Reading the interface of a minibinder for a DUF971 protein

The target is a DUF971 domain-containing protein from a Chloroflexota bacterium, and the sequence shown may be one domain of it.

Target sequence: MCAPCLHGASEIVGATHMTETSPASTPTDIEMDTRGRRLRFVWADGRRSDYDWEYLRWRCPCATCSGEGEFAGELKDRTELQPEEIEMVDIELVGRYAVKPIWRNGHDTGLYTFRNLRALAEMDNLLS

The starting design is a 64-residue minibinder: QIYTLEFIKKDGEVKRIKIYLEEDEEEVEKLIEYLKKKYKDLIKDYDIYLTYTKGDKEIRVKIN

The predicted pose of the binder on its target:
Amino acid sequence: MCAPCLHGASEIVGATHMTETSPASTPTDIEMDTRGRRLRFVWADGRRSDYDWEYLRWRCPCATCSGEGEFAGELKDRTELQPEEIEMVDIELVGRYAVKPIWRNGHDTGLYTFRNLRALAEMDNLLS
Amino acid sequence: QIYTLEFIKKDGEVKRIKIYLEEDEEEVEKLIEYLKKKYKDLIKDYDIYLTYTKGDKEIRVKIN
């Protein structure tokens, strides 16, 4: 049981959130659609968002993928991802504020906060 | 088979998060024990339920 966690979900007061959690960034449903290769959310404000697995993988926020400081991140110069890098095999709820996808190649360090997911959906027109 | 995992907040405001899991399951009891361990840190904030179908019946089990 020391393996990576398989699944999770939460609605969170990002804790000690010095900021309020709004209905727009509070999920009520999270679905991993394996046939469609989508991760889908229903938010407390009634809106829905739908994320392609590869879309999320390219936008992984972890330091290895996206960089920190002078490190540019491993994905900066990539032009494509391998199949095992974009196969989502599980998701894990983290606290009350994020989900963590677990990928077939073992990558599991990306914490996608609900606020970030909602912001991505607004920015890239993924809401319906 | 699709399983629904529900996290229901204990704090008086009815908020829930549902996660839909697709598993090839042989023994539900093993899945339940696994989920209890995976989410042991969330049981103080949530009541957690697993819902699944056995035959023609829908079964809902509290796992914490």

The site comprises two stretches of target strand, T28 to M32 and D90 to V94, along with the strand residue I102 and the loop residues T26, P27, T34, R35, G95 and R96. All structures and outcomes here come from computation, and no binding has been measured. Each round makes several replacements in the reference, the best design so far. Residues belong to the binder unless marked as the target's.

Round 1 makes V14E + I17L + Y20R, in a loop and the second strand. The starting design has no reliable placement on the target, so the old residues have no assignable contacts. What is the predicted verdict on binding?

Result: Favorable, with stronger predicted binding, and this variant becomes the reference. L17 nestles against target P27, T28, I30 and L93. R20 forms backbone hydrogen bonds with target I30 and M32 and lies against target E31, while E14 has no consistent partner. A leucine on a largely nonpolar patch and an arginine beside an acidic residue plausibly help settle the strand, though their shares cannot be separated.

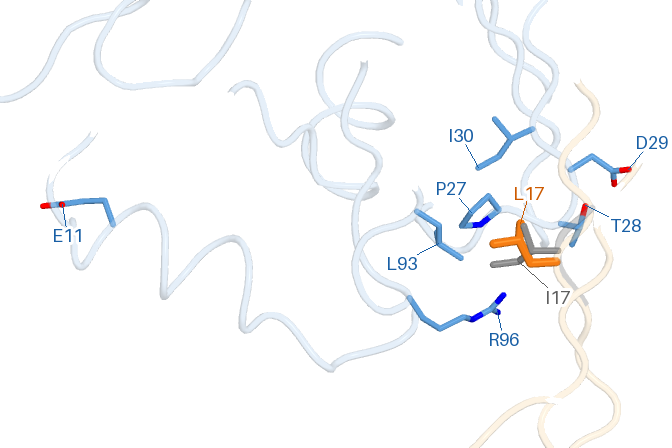
I17L is shown near target P27, T28, I30 and L93, with the old side chain gray, the new one orange and target residues blue. In every panel, a dashed line is a polar contact in that particular model; only those that persist from model to model count as bonds in the text.

Round 2 makes Y34F + K38N in the helix. Y34 hydrogen-bonds to target D90. K38 forms a salt bridge with the same aspartate, hydrogen-bonds to the backbone of target I91 and rests against target E92. True or false: the variant is predicted to bind less tightly than the reference.

Result: True, so the reference stays. The variant has no dependable placement. Phenylalanine lacks the hydroxyl and asparagine is short and uncharged, so the helix probably loses its hold on this acidic patch.

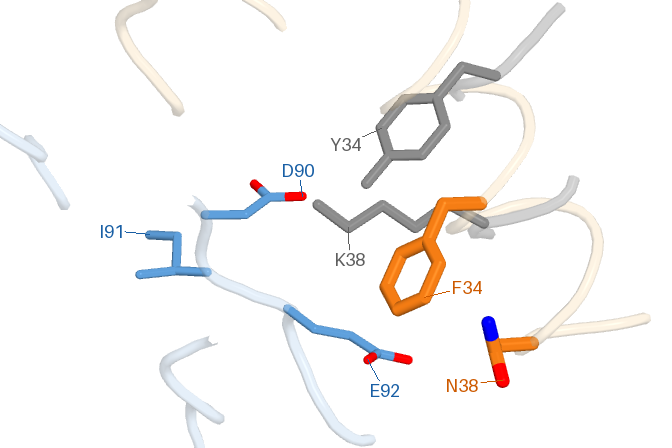
Y34F + K38N is laid onto the earlier design's pose beside target D90, I91 and E92.

Round 3 makes K15P + L21Y + E22G + L42Y. Among the loop residues, K15 has no regular contact, L21 touches target M32 and E22 touches target T34. L42, in the helix, lies against target L93. Does this set weaken predicted binding?

Result: No, predicted binding is much stronger, and all four replacements carry forward. Y42 lies against target L93 and G95 and hydrogen-bonds to the backbone of both. P15 meets target T26, while Y21 and G22 only graze target M32. Elsewhere, R20 gains a salt bridge with target E31, and Y46 leaves target R96. Tyrosine's combination of a packing ring and a hydrogen-bonding group is a plausible contributor, although the loop changes may also matter.

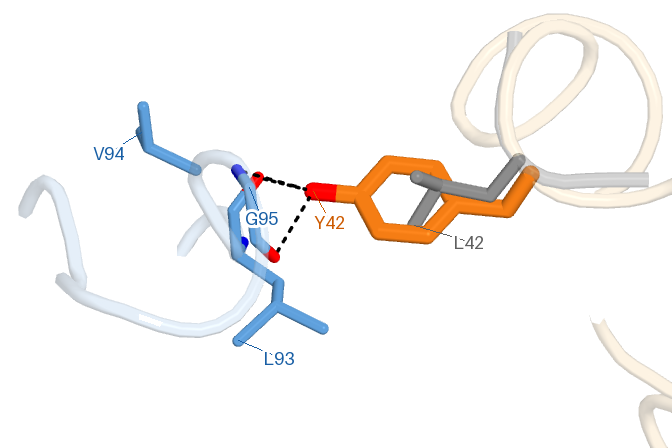
L42Y is shown beside target L93, V94 and G95.

Round 4 makes L17I + Y42L, restoring two starting residues. L17 contacts target P27, T28, I30 and L93, and Y42 holds target L93 and G95. How does predicted binding fare?

Result: Unfavorably, with a large drop, and the reference stands. I17 keeps only target L93. L42 merely brushes target L93 and G95, without the hydrogen bonds, and Y46 returns to target R96. Isoleucine branches closer to the backbone than leucine and seems to cover the patch less well, but either replacement could drive the loss.

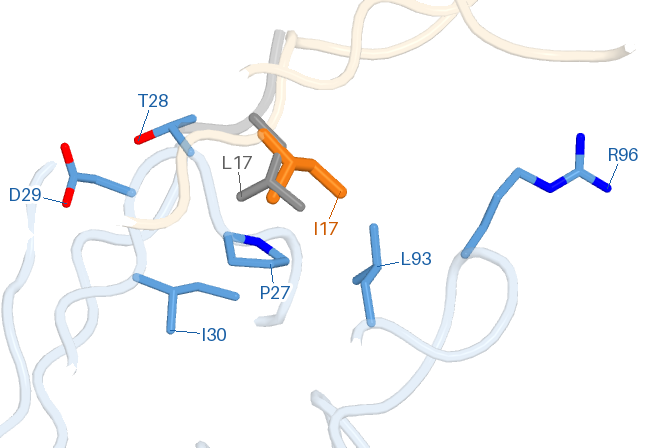
L17I is shown near target P27, T28, I30 and L93.

Round 5 makes Y34K + K38R + I48L. Y34 and K38 both engage target D90, with K38 also reaching target I91 and E92. I48, in the third strand, has no lasting target contact. True or false: modelled binding is weaker than the reference's.

Result: False; modelled binding is tighter, and this is the new reference. K34 forms a salt bridge with target D90. R38 bridges to both target D90 and E92 and keeps the hydrogen bond to the target I91 backbone. L48 stays off the interface, and Y46 touches target R96 again. Extra positive charge and arginine's broad, forked tip probably suit the neighboring acids.

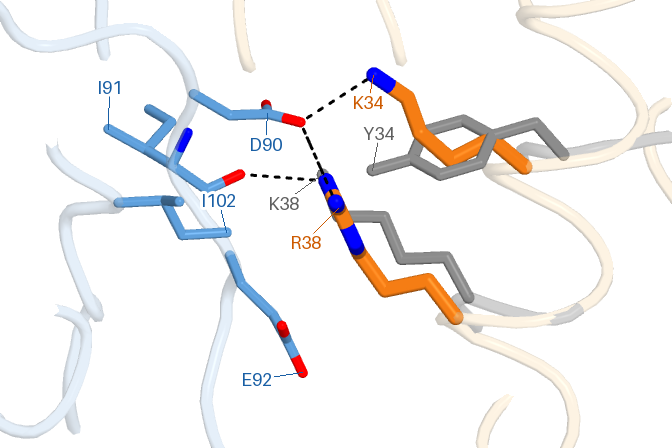
K38R + Y34K is shown with target D90, I91, E92 and I102.

Round 6 makes E14Y + P15G + E25D, all in loops. In the current reference, E14 forms a salt bridge with target R96, P15 lightly touches target T26, T28 and R96, and E25 has no regular partner. Is the variant expected to be a weaker binder?

Result: Yes, weaker binding is expected, and it is set aside. Y14 only skims target T28, and neither G15 nor D25 holds a contact. D45 takes up a salt bridge with target R96, K18 meets target D29 and I19 meets target L93, but Y42 loses its hydrogen bond to target L93. Removing the charge at 14 and trading rigid proline for flexible glycine may loosen the loop.

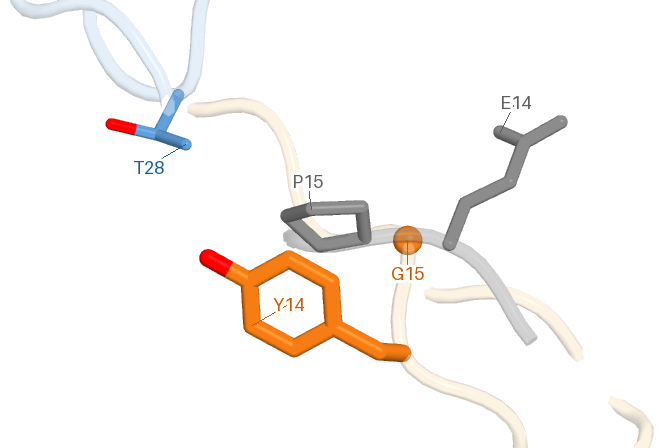
E14Y + P15G is shown near target T28, with the old binder laid onto the new pose.

Round 7 makes F7L + E14H + Y39W. F7, in the first strand, and Y39, in the helix, both press against target L93, and Y39 hydrogen-bonds to its backbone. E14 pairs with target R96. What is the computed verdict?

Result: Unfavorable, with weaker computed binding, so the reference is kept. The binder shifts. L7 loses contact, W39 lies against target D90, and H14 touches target R96 while E13 takes over the salt bridge. P15 settles onto target P27 and T28, L17 leaves them, and K18 loses its backbone hydrogen bond to target T28. Disturbing the aromatic pair around target L93 may be what unseats the strand.

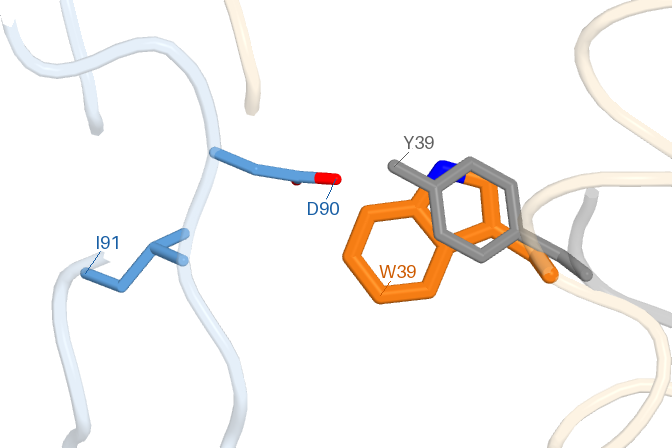
Y39W is shown near target D90 and I91, with the old binder laid onto the new pose.

Round 8 makes P15Q + L17I + R20Y. P15 grazes the target and L17 covers its usual patch. R20 forms salt bridges with target D29 and E31, alongside its backbone bonds to target I30 and M32. True or false: predicted binding falls below the reference's.

Result: True, and by a large margin, so nothing carries forward. Q15 touches target T26, I17 reaches only target I30 and L93, and E14 loses its salt bridge. Y20 keeps the backbone bonds, lies against both acids and hydrogen-bonds to target D29, but it has no charge to offer. Strand pairing alone apparently cannot make up for poorer packing and lost charge pairs.

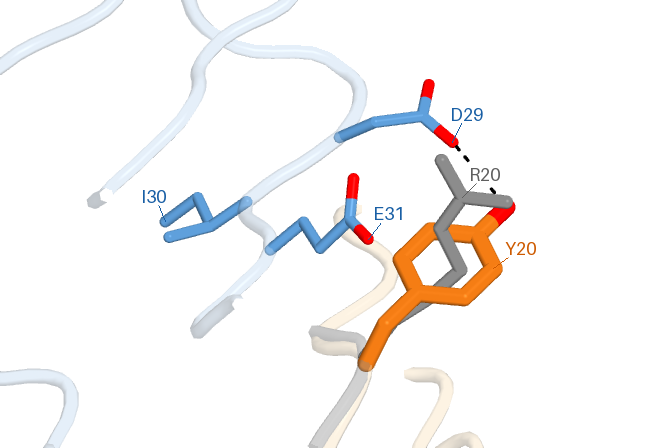
R20Y is shown beside target D29, I30 and E31.

Round 9 makes R16F + L17F + Y46W. R16, in a loop, brushes target P27 and T28, L17 sits against those residues and target I30 and L93, and Y46, in the third strand, touches target R96. Do these replacements weaken modelled binding?

Result: Yes, modelled binding is far weaker, and the reference remains. F16 grazes target P27, F17 keeps the patch except for target P27, and W46 still touches target R96. K18 gains contact with target D29, while E14 loses its salt bridge. A rigid ring may fit poorly at 17, but these modest changes do not fully explain so large a drop.

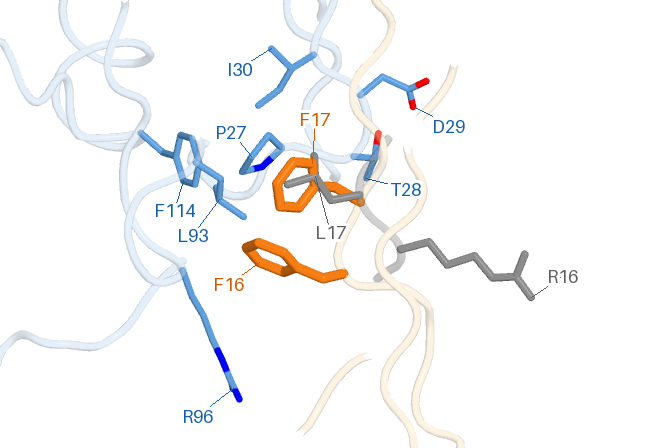
L17F + R16F is shown near target P27, T28, I30, L93 and R96.

Round 10 makes P15G + L17Y + R38E. P15 makes glancing contacts, L17 occupies the nonpolar patch, and R38 bridges to target D90 and E92. What is the outlook for predicted binding?

Result: Unfavorable, with far weaker predicted binding and no change of reference. The variant cannot be placed reliably. Glutamate at 38 would face like charges, and tyrosine at 17 may crowd the patch, so there is more than one likely cause.

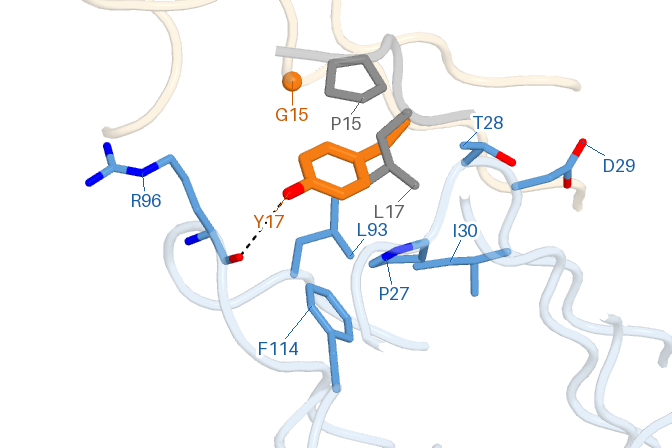
L17Y + P15G is shown with target P27, T28, I30, L93 and R96.

Round 11 makes R20Y + R38K + Y42E + T51N. R20 pairs with target D29 and E31, R38 with target D90 and E92, and Y42 with the backbone of target L93 and G95. T51, in the third strand, has no consistent contact. True or false: the variant is expected to bind less tightly.

Result: True, expected binding is far weaker, and the variant is dropped. The binder slides, so that Y20 touches target E31 and D33 and bonds to the backbone of target M32 and T34. K38 retains only the bridge to target D90, and E42 and N51 hold no contact. F7, E14 and L17 lose target L93, R96 and P27 respectively, while E13 and P15 pick up contacts. Weakening several anchors together probably lets the strand slip.

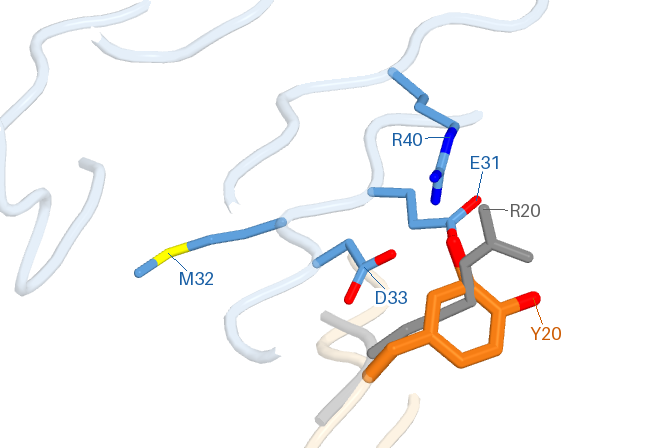
R20Y is shown near target E31, M32 and D33, with the old binder laid onto the new pose.

Round 12 makes F7V + L17N + G22T + R38H. F7 and L17 both touch target L93, G22 forms a backbone hydrogen bond with target M32, and R38 engages target D90, I91 and E92. Is computed binding weaker?

Result: Yes, computed binding is much weaker, and the reference holds. No trustworthy placement emerges. Valine is small, asparagine is polar and histidine is mostly neutral, so nonpolar packing and charge pairing probably suffer together.

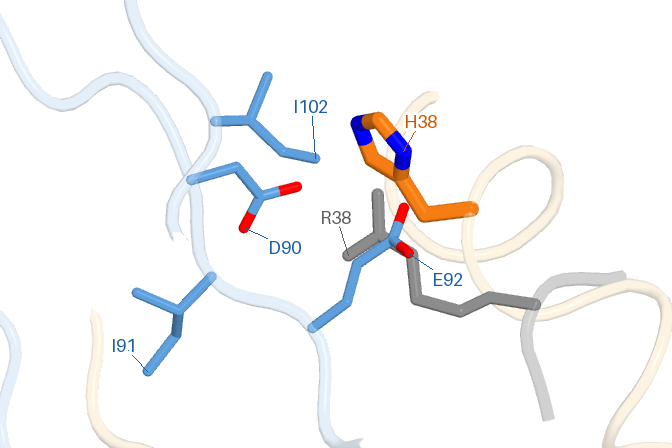
R38H is shown with target D90, I91, E92 and I102.

Round 13 makes L17V + E23D + Y42L. L17 spans target P27, T28, I30 and L93, the loop residue E23 forms a salt bridge with target R35, and Y42 holds target L93 and G95. What is the modelled verdict?

Result: Unfavorable, with much weaker modelled binding, so the reference is unchanged. V17 touches target R96 instead of the patch, and D23 and L42 have no steady partners. K18, I19 and Y39 gain contacts with target D29, I30 and E92 respectively, but R20 loses its bridge to target D29. Each new side chain is shorter than the old one, suggesting that reach matters even when the chemistry is similar.

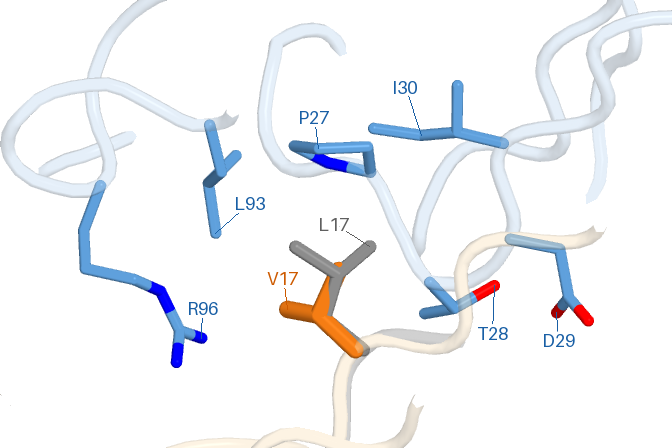
L17V is shown near target P27, T28, I30, L93 and R96.

Round 14 makes R20P + Y21F + E25R. R20 supplies salt bridges and backbone bonds along target D29 to M32, Y21 skims target M32, D90 and I91, and E25 has no regular contact. True or false: predicted binding is looser than the reference's.

Result: True, predicted binding is far looser, and these replacements are discarded. The binder adopts a different pose, with P20 against target M32 and no stable contacts for F21 or R25. Proline lacks both the charge and the backbone NH, so it probably disrupts the strand pairing.

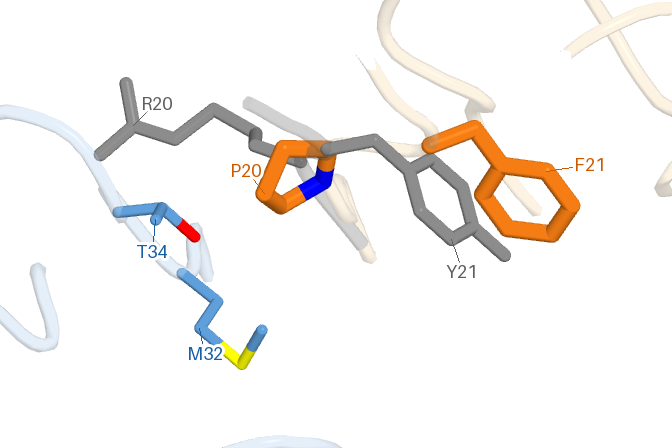
R20P + Y21F is shown near target M32 and T34, with the old binder laid onto the new pose.

Round 15 makes Q1M + L31F. Neither Q1, at the chain's start, nor L31, in the helix, touches the target consistently. Does this pair weaken predicted binding?

Result: No, predicted binding is stronger, and the variant becomes the reference. Neither new residue holds a target contact, and R20 loses its salt bridge with target D29. The contacts do not explain the gain, though an effect on the binder's own fold is possible.

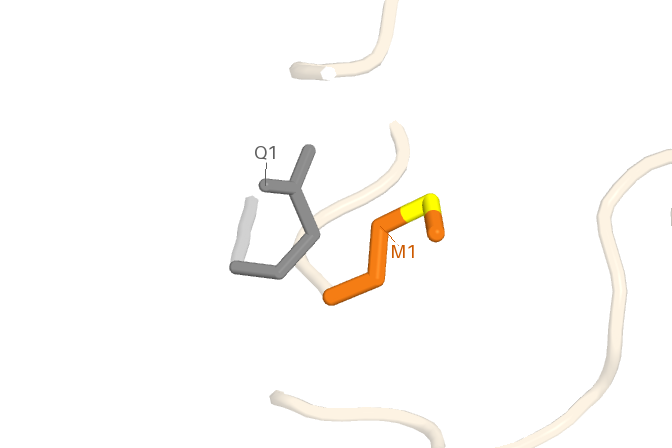
Q1M is shown with no target residue close enough to draw.

Round 16 makes E13L + E23T + D56G, all in loops. E23 forms a salt bridge with target R35, while E13 and D56 have no steady partners. What is the verdict on expected binding?

Result: Unfavorable, with far weaker expected binding, and the reference stays. The pose shifts, L13 touches target R96, and T23 and G56 hold no contact. P15 moves onto target P27, T28 and I30, while F7, E14 and L17 lose target L93, R96 and P27 respectively. Losing the bridge to target R35 and placing a nonpolar residue beside target R96 may both encourage the slip.

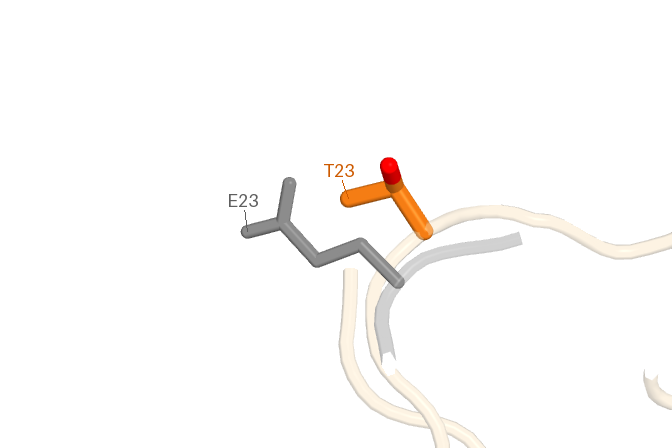
E23T is shown with the old binder laid onto the new pose and no target residue close enough to draw.

The best design overall comes from round 15 and retains the replacements of rounds 1, 3 and 5. It has a confidently modelled interface and far stronger predicted binding than the start.

Final sequence: MIYTLEFIKKDGEEPRLKIRYGEDEEEVEKFIEKLKKRYKDYIKDYDLYLTYTKGDKEIRVKIN

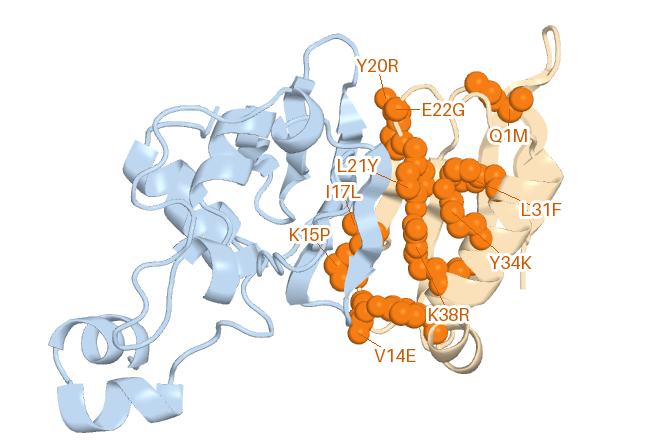
The whole final complex is shown with the target pale blue, the binder pale orange and side chains that differ from the start as orange spheres.

The predictions favor a binder strand that pairs, through the backbones of K18 and R20, with target T28, I30 and M32. They favor leucine at 17 for the patch formed by target P27, T28, I30 and L93, with I19 against target I91. Target L93 is also surrounded by F7, Y39 and Y42, and the tyrosines add hydrogen bonds to the target backbone at L93 and, for Y42, G95.

Around this core, the predictions favor complementary charges: K34 and R38 for target D90 and E92, R16 and R20 beside target D29 and E31, E14 for target R96 and E23 for target R35. P15 adds contact with target T26 and a backbone hydrogen bond to target R96.

They disfavor beta-branched, aromatic or polar replacements at 17, proline or tyrosine at 20, shorter side chains at 23 and 42, and loss of the positive charge at 38. Because every round changes several residues at once, these preferences are inferences from combinations, and no single replacement is tested alone.